# Varying an antibody against a bacterial DUF951 domain-containing protein

Target sequence: MIEISAPIYLGDVVEMRKPHPCGGKQWEVVRVGADIGLVCLTCGRRVLLPRRNFARGVKKFIRRGTPPPAEQQIF

Starting antibody Fv: VH: QVQLQESGPGLVKPSQTLSLTCSFSGFSNSVILLYAGWIRQPSGKGLEWLAHIFGGGYARYNPSLKSRLTISKDTSKNQVSLKITSVTAADTAVYFCARLQPDTTSFYSWGQGTLVTVSS VL: DIQMTQSTSSLSASVGDRVTITCRASQSVRNELNWYQQKPGKAVKLLIYWASSLQSGVPSRFSGSGSGTDYTLTISSLQQEDFATYFCQQGYGMPLTFGQGTKLEIK

Backbone model:
Amino acid sequence: MIEISAPIYLGDVVEMRKPHPCGGKQWEVVRVGADIGLVCLTCGRRVLLPRRNFARGVKKFIRRGTPPPAEQQIF
Amino acid sequence: QVQLQESGPGLVKPSQTLSLTCSFSGFSNSVILLYAGWIRQPSGKGLEWLAHIFGGGYARYNPSLKSRLTISKDTSKNQVSLKITSVTAADTAVYFCARLQPDTTSFYSWGQGTLVTVSS
Amino acid sequence: DIQMTQSTSSLSASVGDRVTITCRASQSVRNELNWYQQKPGKAVKLLIYWASSLQSGVPSRFSGSGSGTDYTLTISSLQQEDFATYFCQQGYGMPLTFGQGTKLEIK
Repeated sequence: MIEISAPIYLGDVVEMRKPHPCGGKQWEVVRVGADIGLVCLTCGRRVLLPRRNFARGVKKFIRRGTPPPAEQQIF
Repeated sequence: QVQLQESGPGLVKPSQTLSLTCSFSGFSNSVILLYAGWIRQPSGKGLEWLAHIFGGGYARYNPSLKSRLTISKDTSKNQVSLKITSVTAADTAVYFCARLQPDTTSFYSWGQGTLVTVSS
Repeated sequence: DIQMTQSTSSLSASVGDRVTITCRASQSVRNELNWYQQKPGKAVKLLIYWASSLQSGVPSRFSGSGSGTDYTLTISSLQQEDFATYFCQQGYGMPLTFGQGTKLEIK
């Protein structure tokens, strides 16, 4: 079903199954919510994906970001 | 609430390496500090974006200076640093650090800037 | 590079005036356009992001509009604390680039 059950953190670097048109495959997670914000690490283009579309498109995690502390959500 | 403070040498001789540090204070979590950049302003001129660093450590550089620039961070010290090699008089400017909102590509919190003069 | 042009370098206005500042991009920046305020001796302040979104803590007299290549910052009723230089910045393409600035002088 949804392949990705692990938490998604700000600063995660992922390889996506579909390359960006610029040829880049690596993306950094820059927003975590109902939608996942990504920046292409090759050209800097931003995209916003629904969480399930992100989970379907992730090939692998390249590097994990840092989990937020509990109090960060109150900010 | 988060405060940014640039520190640098004030005066640098031509051909040397300029080193700048941005210190962040007034927060409880280093994850928020992972998105920051450097902008400079020569006297009486406009703003020039130099570099920024992402949460995962990836850096983006202005292509006009890219071979001379290195941005780095030390999350244990809440610091982001910039080095510029082989400086000339053209590098004389006020240097600002700023926090980047990466999903809007906007600089939402700035330090007060530090003047660096490149002179013999 | 995407060049950002603020055709007016300086303008004067009185408290209470409606003021507009313009910014033109050399190509469409698709509303990825931000506005900043710079005052002597103070940190630069983000006012508007994504052409028209008001940054938290910024007074509602500030607004942004525009699309494509042409953008404006509007101050609906100028206050004494609004004396400053205003910059636009595009976030669409690399390198990130700023306009040259518009200095607003209050009579």

The site lies across the target's strands and neighbouring loops, mixing hydrophobic residues (Val30, Val39, Leu41) with charged ones (Glu28, Arg31, Arg45, Arg46). All structures and outcomes here are computed, with nothing measured in a lab.

Antibody residues are labelled heavy or light and numbered sequentially along each chain. Each trial alters the current lead, initially the starting design, and its changes carry forward only if the variant takes the lead.

## Trial 1

Light Gly91 to Trp changes CDR-L3 in a design that cannot be reliably placed on the target. Is the variant predicted to be a stronger binder?

Result: No, equivalent. Its placement is also uncertain, leaving no contacts to interpret.

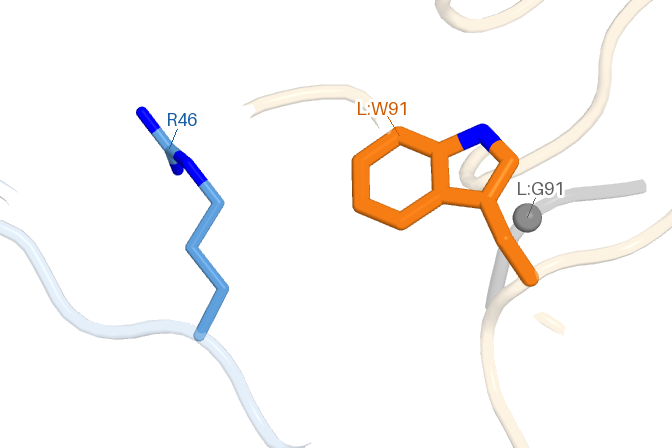
Light Gly91 to Trp beside target Arg46, with old side chains gray, new ones orange and target residues blue. These views use one predicted model apiece and draw its polar contacts as dashes; the text follows the consensus of the predictions, so the two can differ.

## Trial 2

Heavy Arg60 to Phe replaces a CDR-H2 residue whose contacts are still undefined. How does this affect predicted recognition?

Result: Recognition improves greatly, and this becomes the current lead. The antibody now takes a definite position, with heavy Phe60 against target Leu41 and Gly44. An aromatic ring probably suits this nonpolar patch better than a positive charge does.

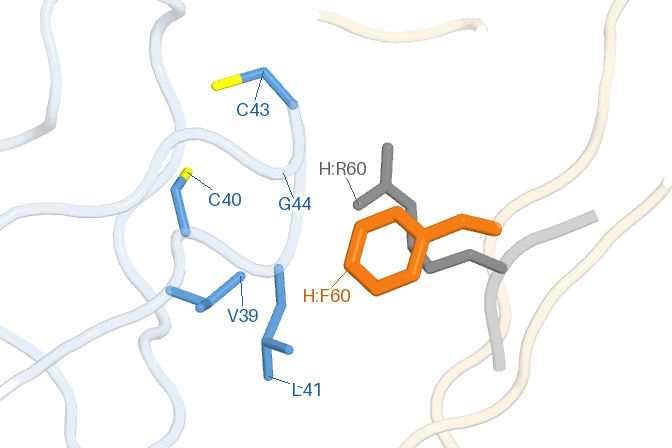
Heavy Arg60 to Phe, with target Val39, Leu41, Cys43 and Gly44.

## Trial 3

Heavy Ser28 to Arg comes with heavy Phe60 to Met. The serine, in CDR-H1, has no consistent contact, while the phenylalanine rests on target Leu41 and Gly44. Is predicted binding stronger or weaker?

Result: Weaker. Heavy Met60 touches the same residues, and heavy Arg28 finds no stable partner. Flexible methionine may cover the patch less well than a ring, but the arginine could also be responsible.

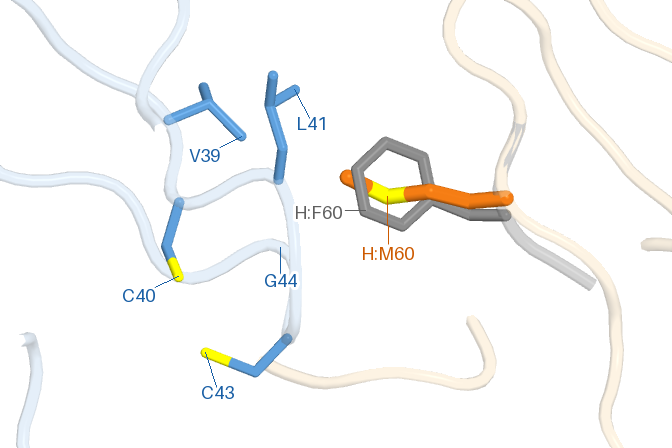
Heavy Phe60 to Met, with target Val39, Leu41, Cys43 and Gly44.

## Trial 4

Light Trp50 to Tyr shrinks a CDR-L2 ring that lies against target Arg46. Is the variant expected to bind more tightly?

Result: No, about as tightly. Light Tyr50 keeps no regular contact, and light Glu32 loses its salt bridge to target Arg45. Both interactions seem dispensable here.

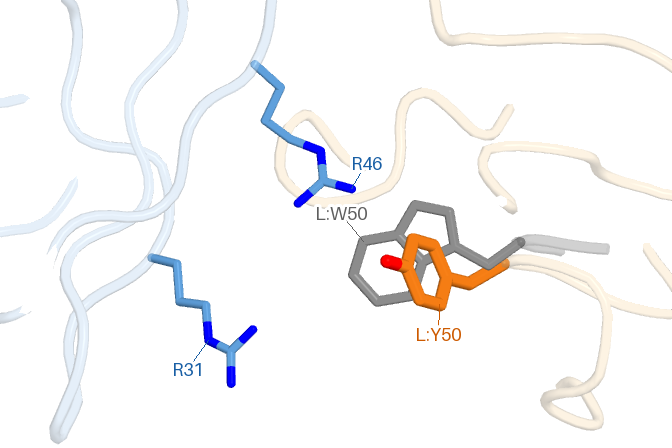
Light Trp50 to Tyr, with target Arg31 and Arg46.

## Trial 5

Heavy Phe54 to Leu replaces a CDR-H2 ring touching target Glu28, Val39 and Leu41. Where does the prediction land relative to the current lead?

Result: On par. Heavy Leu54 touches only target Glu28, which gains hydrogen bonds from the backbone of heavy Gly55 and Gly56. These may offset the lost packing.

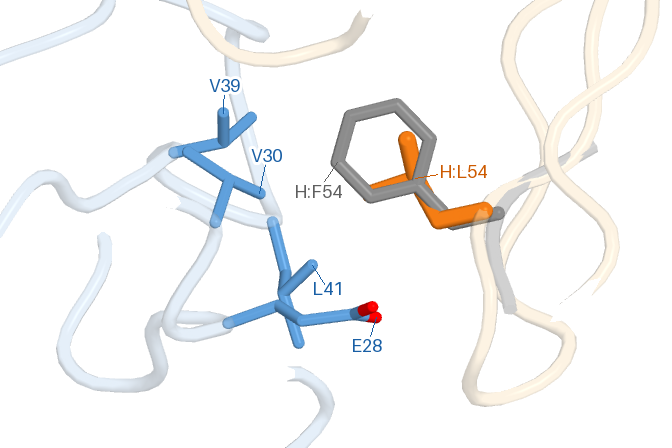
Heavy Phe54 to Leu, with target Glu28, Val30, Val39 and Leu41.

## Trial 6

Heavy Arg99 to Ser shortens a CDR-H3 residue that grazes target Phe75. Is this harmful or helpful in the prediction?

Result: Neither, apparently. The glancing contact disappears, and the heavy Gly55 backbone gains a hydrogen bond to target Glu28. The arginine probably adds little to the interface.

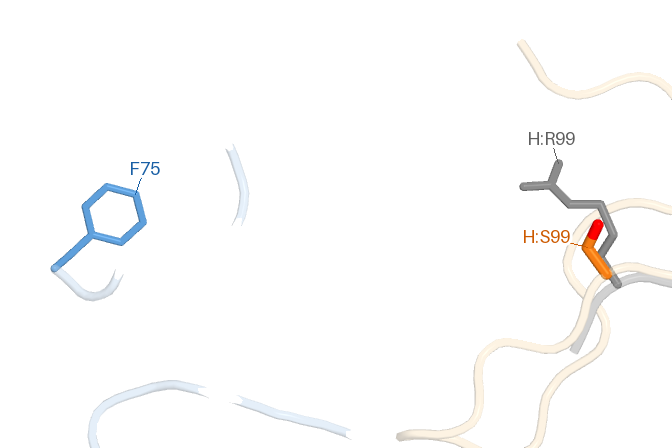
Heavy Arg99 to Ser, with target Phe75.

## Trial 7

Heavy Phe54 to Asp and heavy Tyr58 to Arg both alter CDR-H2. The phenylalanine contacts target Glu28, Val39 and Leu41, while the tyrosine hydrogen-bonds to target Gln26 and leans on Leu41. Is the variant predicted to be a stronger binder?

Result: No, far weaker. It can no longer be placed reliably. Aspartate may repel target Glu28, and both changes put charge near hydrophobic target Leu41, though their effects cannot be separated.

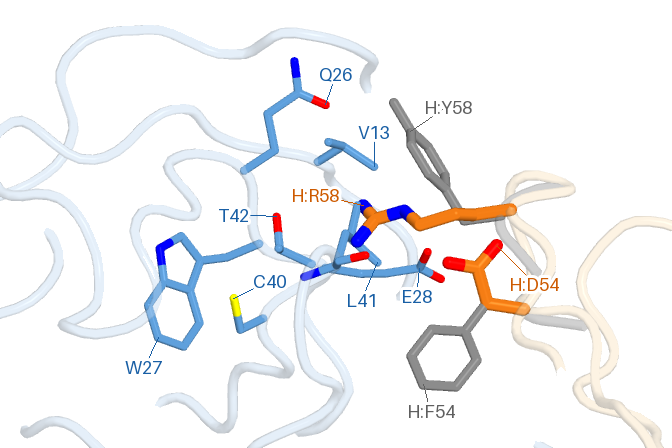
Heavy Phe54 to Asp and Tyr58 to Arg, overlaid on the earlier design's pose, with target Gln26, Glu28 and Leu41.

## Trial 8

Heavy Tyr58 to Trp enlarges the ring that meets target Gln26 and Leu41. What happens to modelled recognition?

Result: It looks essentially the same. Tryptophan keeps the packing on target Leu41 but loses the bond to Gln26, while the heavy Gly55 backbone bonds to target Glu28. The ring may matter more than the hydroxyl.

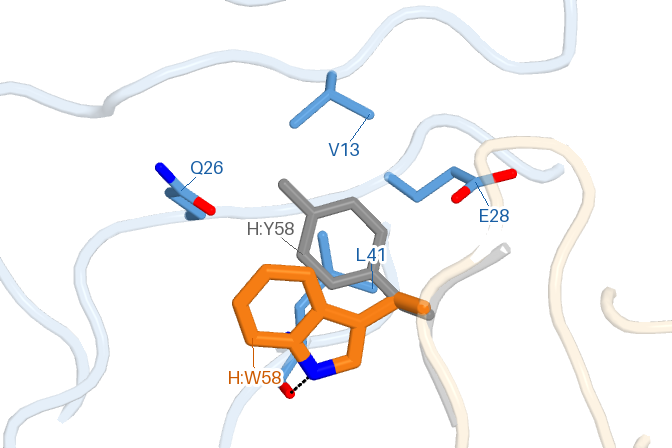
Heavy Tyr58 to Trp, with target Val13, Gln26, Glu28 and Leu41.

## Trial 9

Heavy Ser30 to Pro, in CDR-H1, accompanies heavy Gly56 to Gln, in CDR-H2. The serine only brushes target Gln72, and the glycine skims target Glu28 and Arg63. Which word fits predicted binding, stronger or weaker?

Result: Stronger, and both changes enter the current lead. Heavy Gln56 hydrogen-bonds to the backbone of target Gly11 and Arg64 and nestles against Val13, Glu28 and Arg63. Heavy Leu33 now meets target Thr66, and the heavy Gly55 backbone bonds to target Glu28.

Glutamine's reach and polar tip offer a plausible explanation. Heavy Pro30 has no lasting contact, but it could contribute by stiffening its loop.

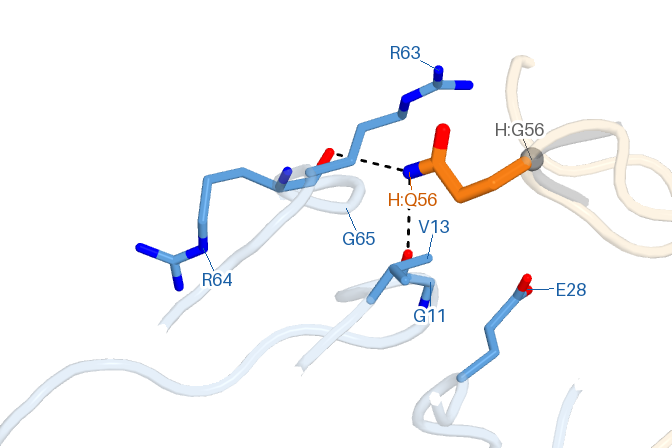
Heavy Gly56 to Gln, with target Gly11, Val13, Glu28, Arg63 and Arg64.

## Trial 10

Heavy Pro102 to Met is paired with light Gly91 to Asp. The proline, in CDR-H3, sits on target Val30, and the glycine just reaches target Arg45. Is tighter binding expected?

Result: No, binding is predicted to be far looser. Heavy Met102 still meets target Val30, and light Asp91 gains a salt bridge and a backbone hydrogen bond to target Arg46. However, heavy Asp103 loses its packing against target Arg31. Removing proline may disturb CDR-H3, or aspartate may fit poorly, but the contacts do not settle the cause.

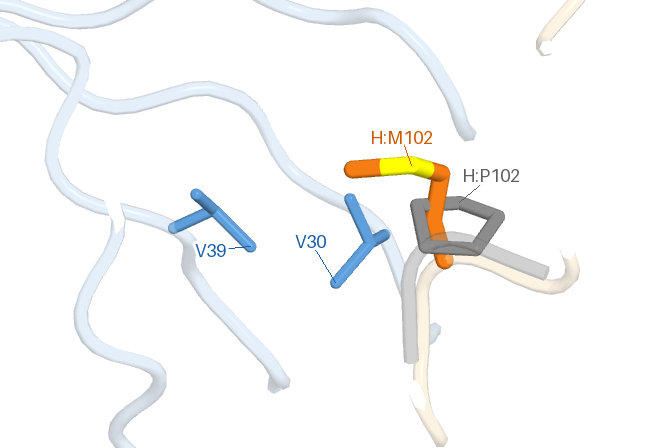
Heavy Pro102 to Met, with target Val30 and Val39.

## Trial 11

Heavy Ile32 to Leu reshapes a CDR-H1 side chain in faint contact with target Thr66. Where is the variant predicted to land against the current lead?

Result: On par. Leucine only grazes target Thr66 and Gln72, so this conservative change probably alters little.

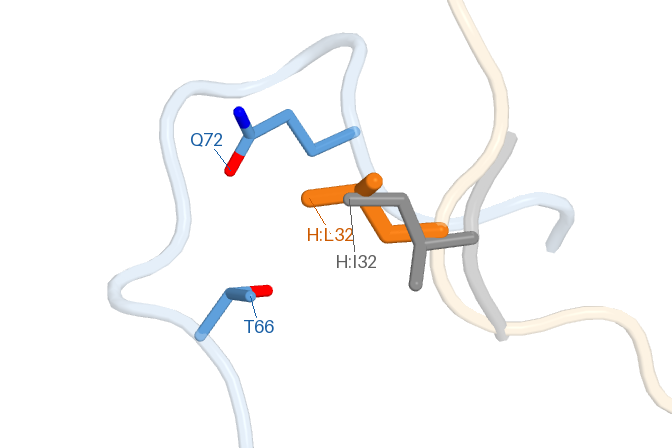
Heavy Ile32 to Leu, with target Thr66 and Gln72.

## Trial 12

Heavy Phe54 to Trp enlarges a ring now resting on target Glu28 and Val39. Is the predicted effect harmful or helpful?

Result: Very harmful, apparently. Tryptophan keeps those contacts and adds target Leu41, while heavy Pro102 gains a backbone hydrogen bond to target Arg46. Yet heavy Gln56 loses its packing on target Glu28, and light Glu32 its salt bridge to target Arg45. The bulkier ring may push the surrounding interface out of place.

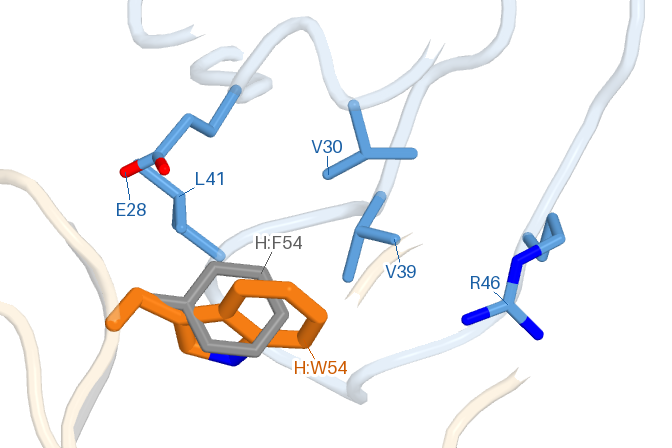
Heavy Phe54 to Trp, with target Glu28, Val39, Leu41 and Arg46.

## Trial 13

Heavy Phe54 to Leu returns, now alongside heavy Pro30 and Gln56, replacing the ring on target Glu28 and Val39. Is the variant predicted to be a stronger binder?

Result: Yes, stronger, and it becomes the current lead. Leucine keeps both contacts, and heavy Gln56 gains a backbone hydrogen bond to target Glu28. Heavy Tyr35 stops packing on that glutamate, and hydrogen bonds vanish from heavy Tyr58 to target Gln26 and from the light Tyr92 backbone to target Arg45.

A smaller hydrophobic residue may let the glutamine-bearing loop settle better. The same change is neutral in trial 5, so its value appears to depend on its surroundings.

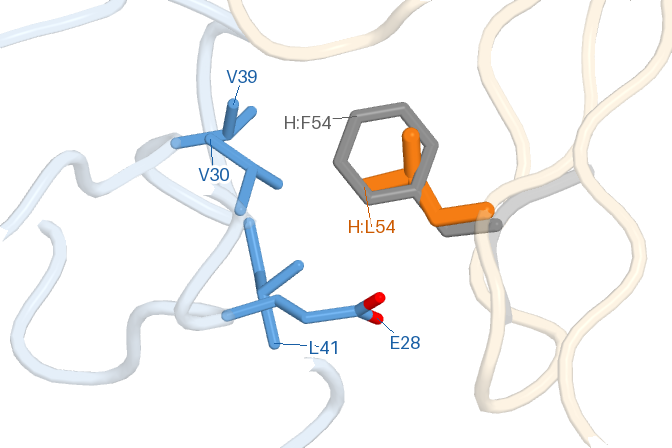
Heavy Phe54 to Leu, with target Glu28, Val30, Val39 and Leu41.

## Trial 14

Heavy Tyr35 to Met replaces a CDR-H1 residue that hydrogen-bonds to target Glu28. How does predicted recognition respond?

Result: Recognition suffers. Methionine makes no consistent contact, although heavy Gln56 gains packing on target Gly11. Losing the bond to the glutamate is the likely cost.

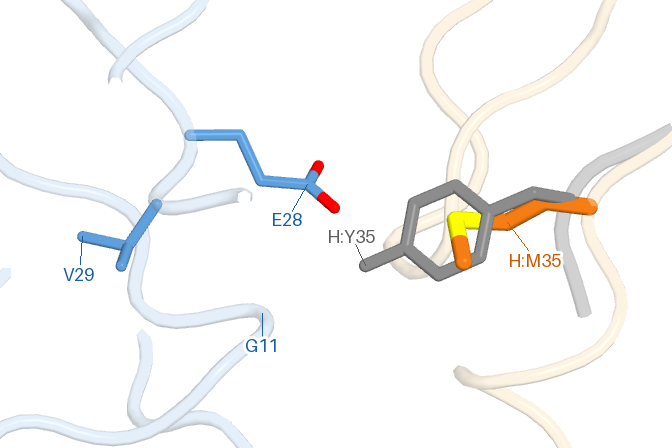
Heavy Tyr35 to Met, with target Gly11, Glu28 and Val29.

## Trial 15

Heavy Tyr35 to Phe keeps the ring and removes the hydroxyl that bonds to target Glu28. Is computed binding stronger or weaker?

Result: Weaker. Phenylalanine merely brushes target Glu28 and Val30. Heavy Gln56 gains packing on target Gly11 but loses its bond to the target Arg64 backbone, and light Glu32 loses its salt bridge to target Arg46. Together with trial 14, this suggests that the hydroxyl matters.

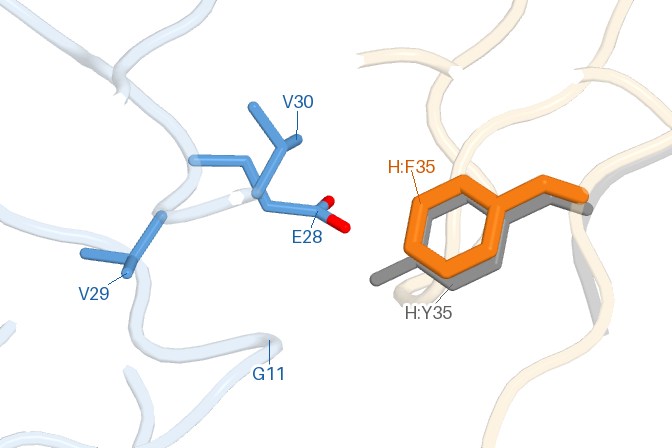
Heavy Tyr35 to Phe, with target Gly11, Glu28, Val29 and Val30.

## Trial 16

Heavy Ile32 to Thr comes with light Arg30 to Ser. The isoleucine now rests on target Thr66, and the arginine, in CDR-L1, lies near the similarly charged target Arg45. Is the variant expected to bind more tightly?

Result: No, about as tightly. Heavy Thr32 only skims target Thr66, and light Ser30 has no stable contact. Reduced repulsion may balance reduced packing, or neither may matter much.

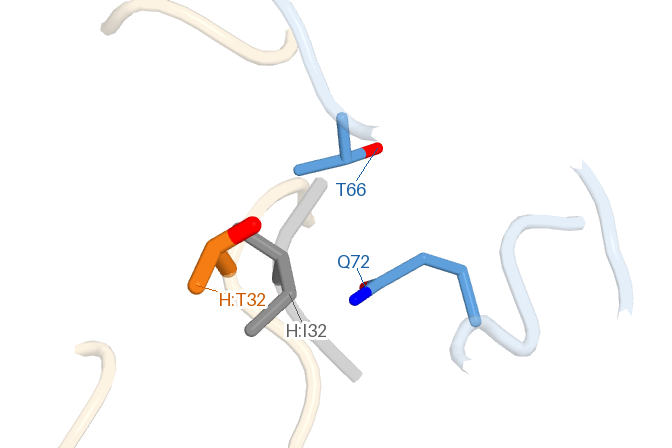
Heavy Ile32 to Thr, with target Thr66 and Gln72.

## The overall best design

The design from trial 13 carries heavy Ser30 to Pro, Phe54 to Leu, Gly56 to Gln and Arg60 to Phe. It ranks far above the start and has a confidently predicted interface.

Final sequence: VH: QVQLQESGPGLVKPSQTLSLTCSFSGFSNPVILLYAGWIRQPSGKGLEWLAHILGQGYAFYNPSLKSRLTISKDTSKNQVSLKITSVTAADTAVYFCARLQPDTTSFYSWGQGTLVTVSS VL: DIQMTQSTSSLSASVGDRVTITCRASQSVRNELNWYQQKPGKAVKLLIYWASSLQSGVPSRFSGSGSGTDYTLTISSLQQEDFATYFCQQGYGMPLTFGQGTKLEIK

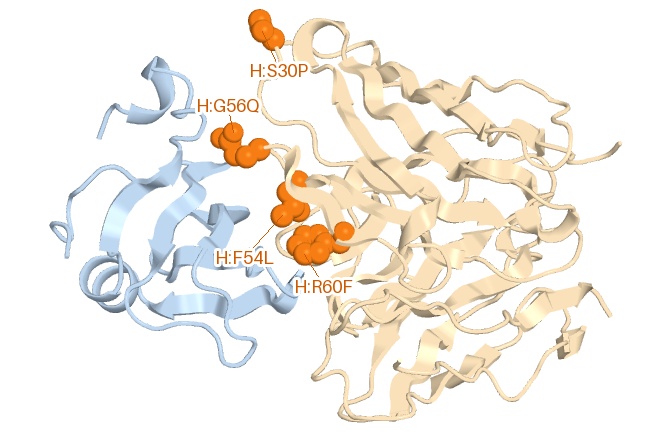
The final complex, with the target pale blue, the antibody pale orange and side chains that differ from the start as orange spheres.

## What this target wants from a binder

The predictions favor nonpolar cover from CDR-H2 over target Val39, Leu41 and Gly44. That means phenylalanine at heavy 60, an aromatic ring at heavy 58 and, once heavy Pro30 and Gln56 are present, leucine at heavy 54.

They also favor hydrogen bonds to target Glu28, supplied by heavy Tyr35 and the backbone of heavy Gly55 and Gln56, with that glutamine's side chain reaching the target backbone nearby. Heavy Asp103 and light Glu32 pair with target arginines in the model, though neither is varied directly.

Heavy 32, heavy 99 and light 50 tolerate the changes tried. The predictions argue against tryptophan at heavy 54, losing the hydroxyl at heavy 35, placing charges at heavy 54 and 58 together, and combining heavy Met102 with light Asp91. Added contacts seem to help only when the rest of the interface can accommodate them.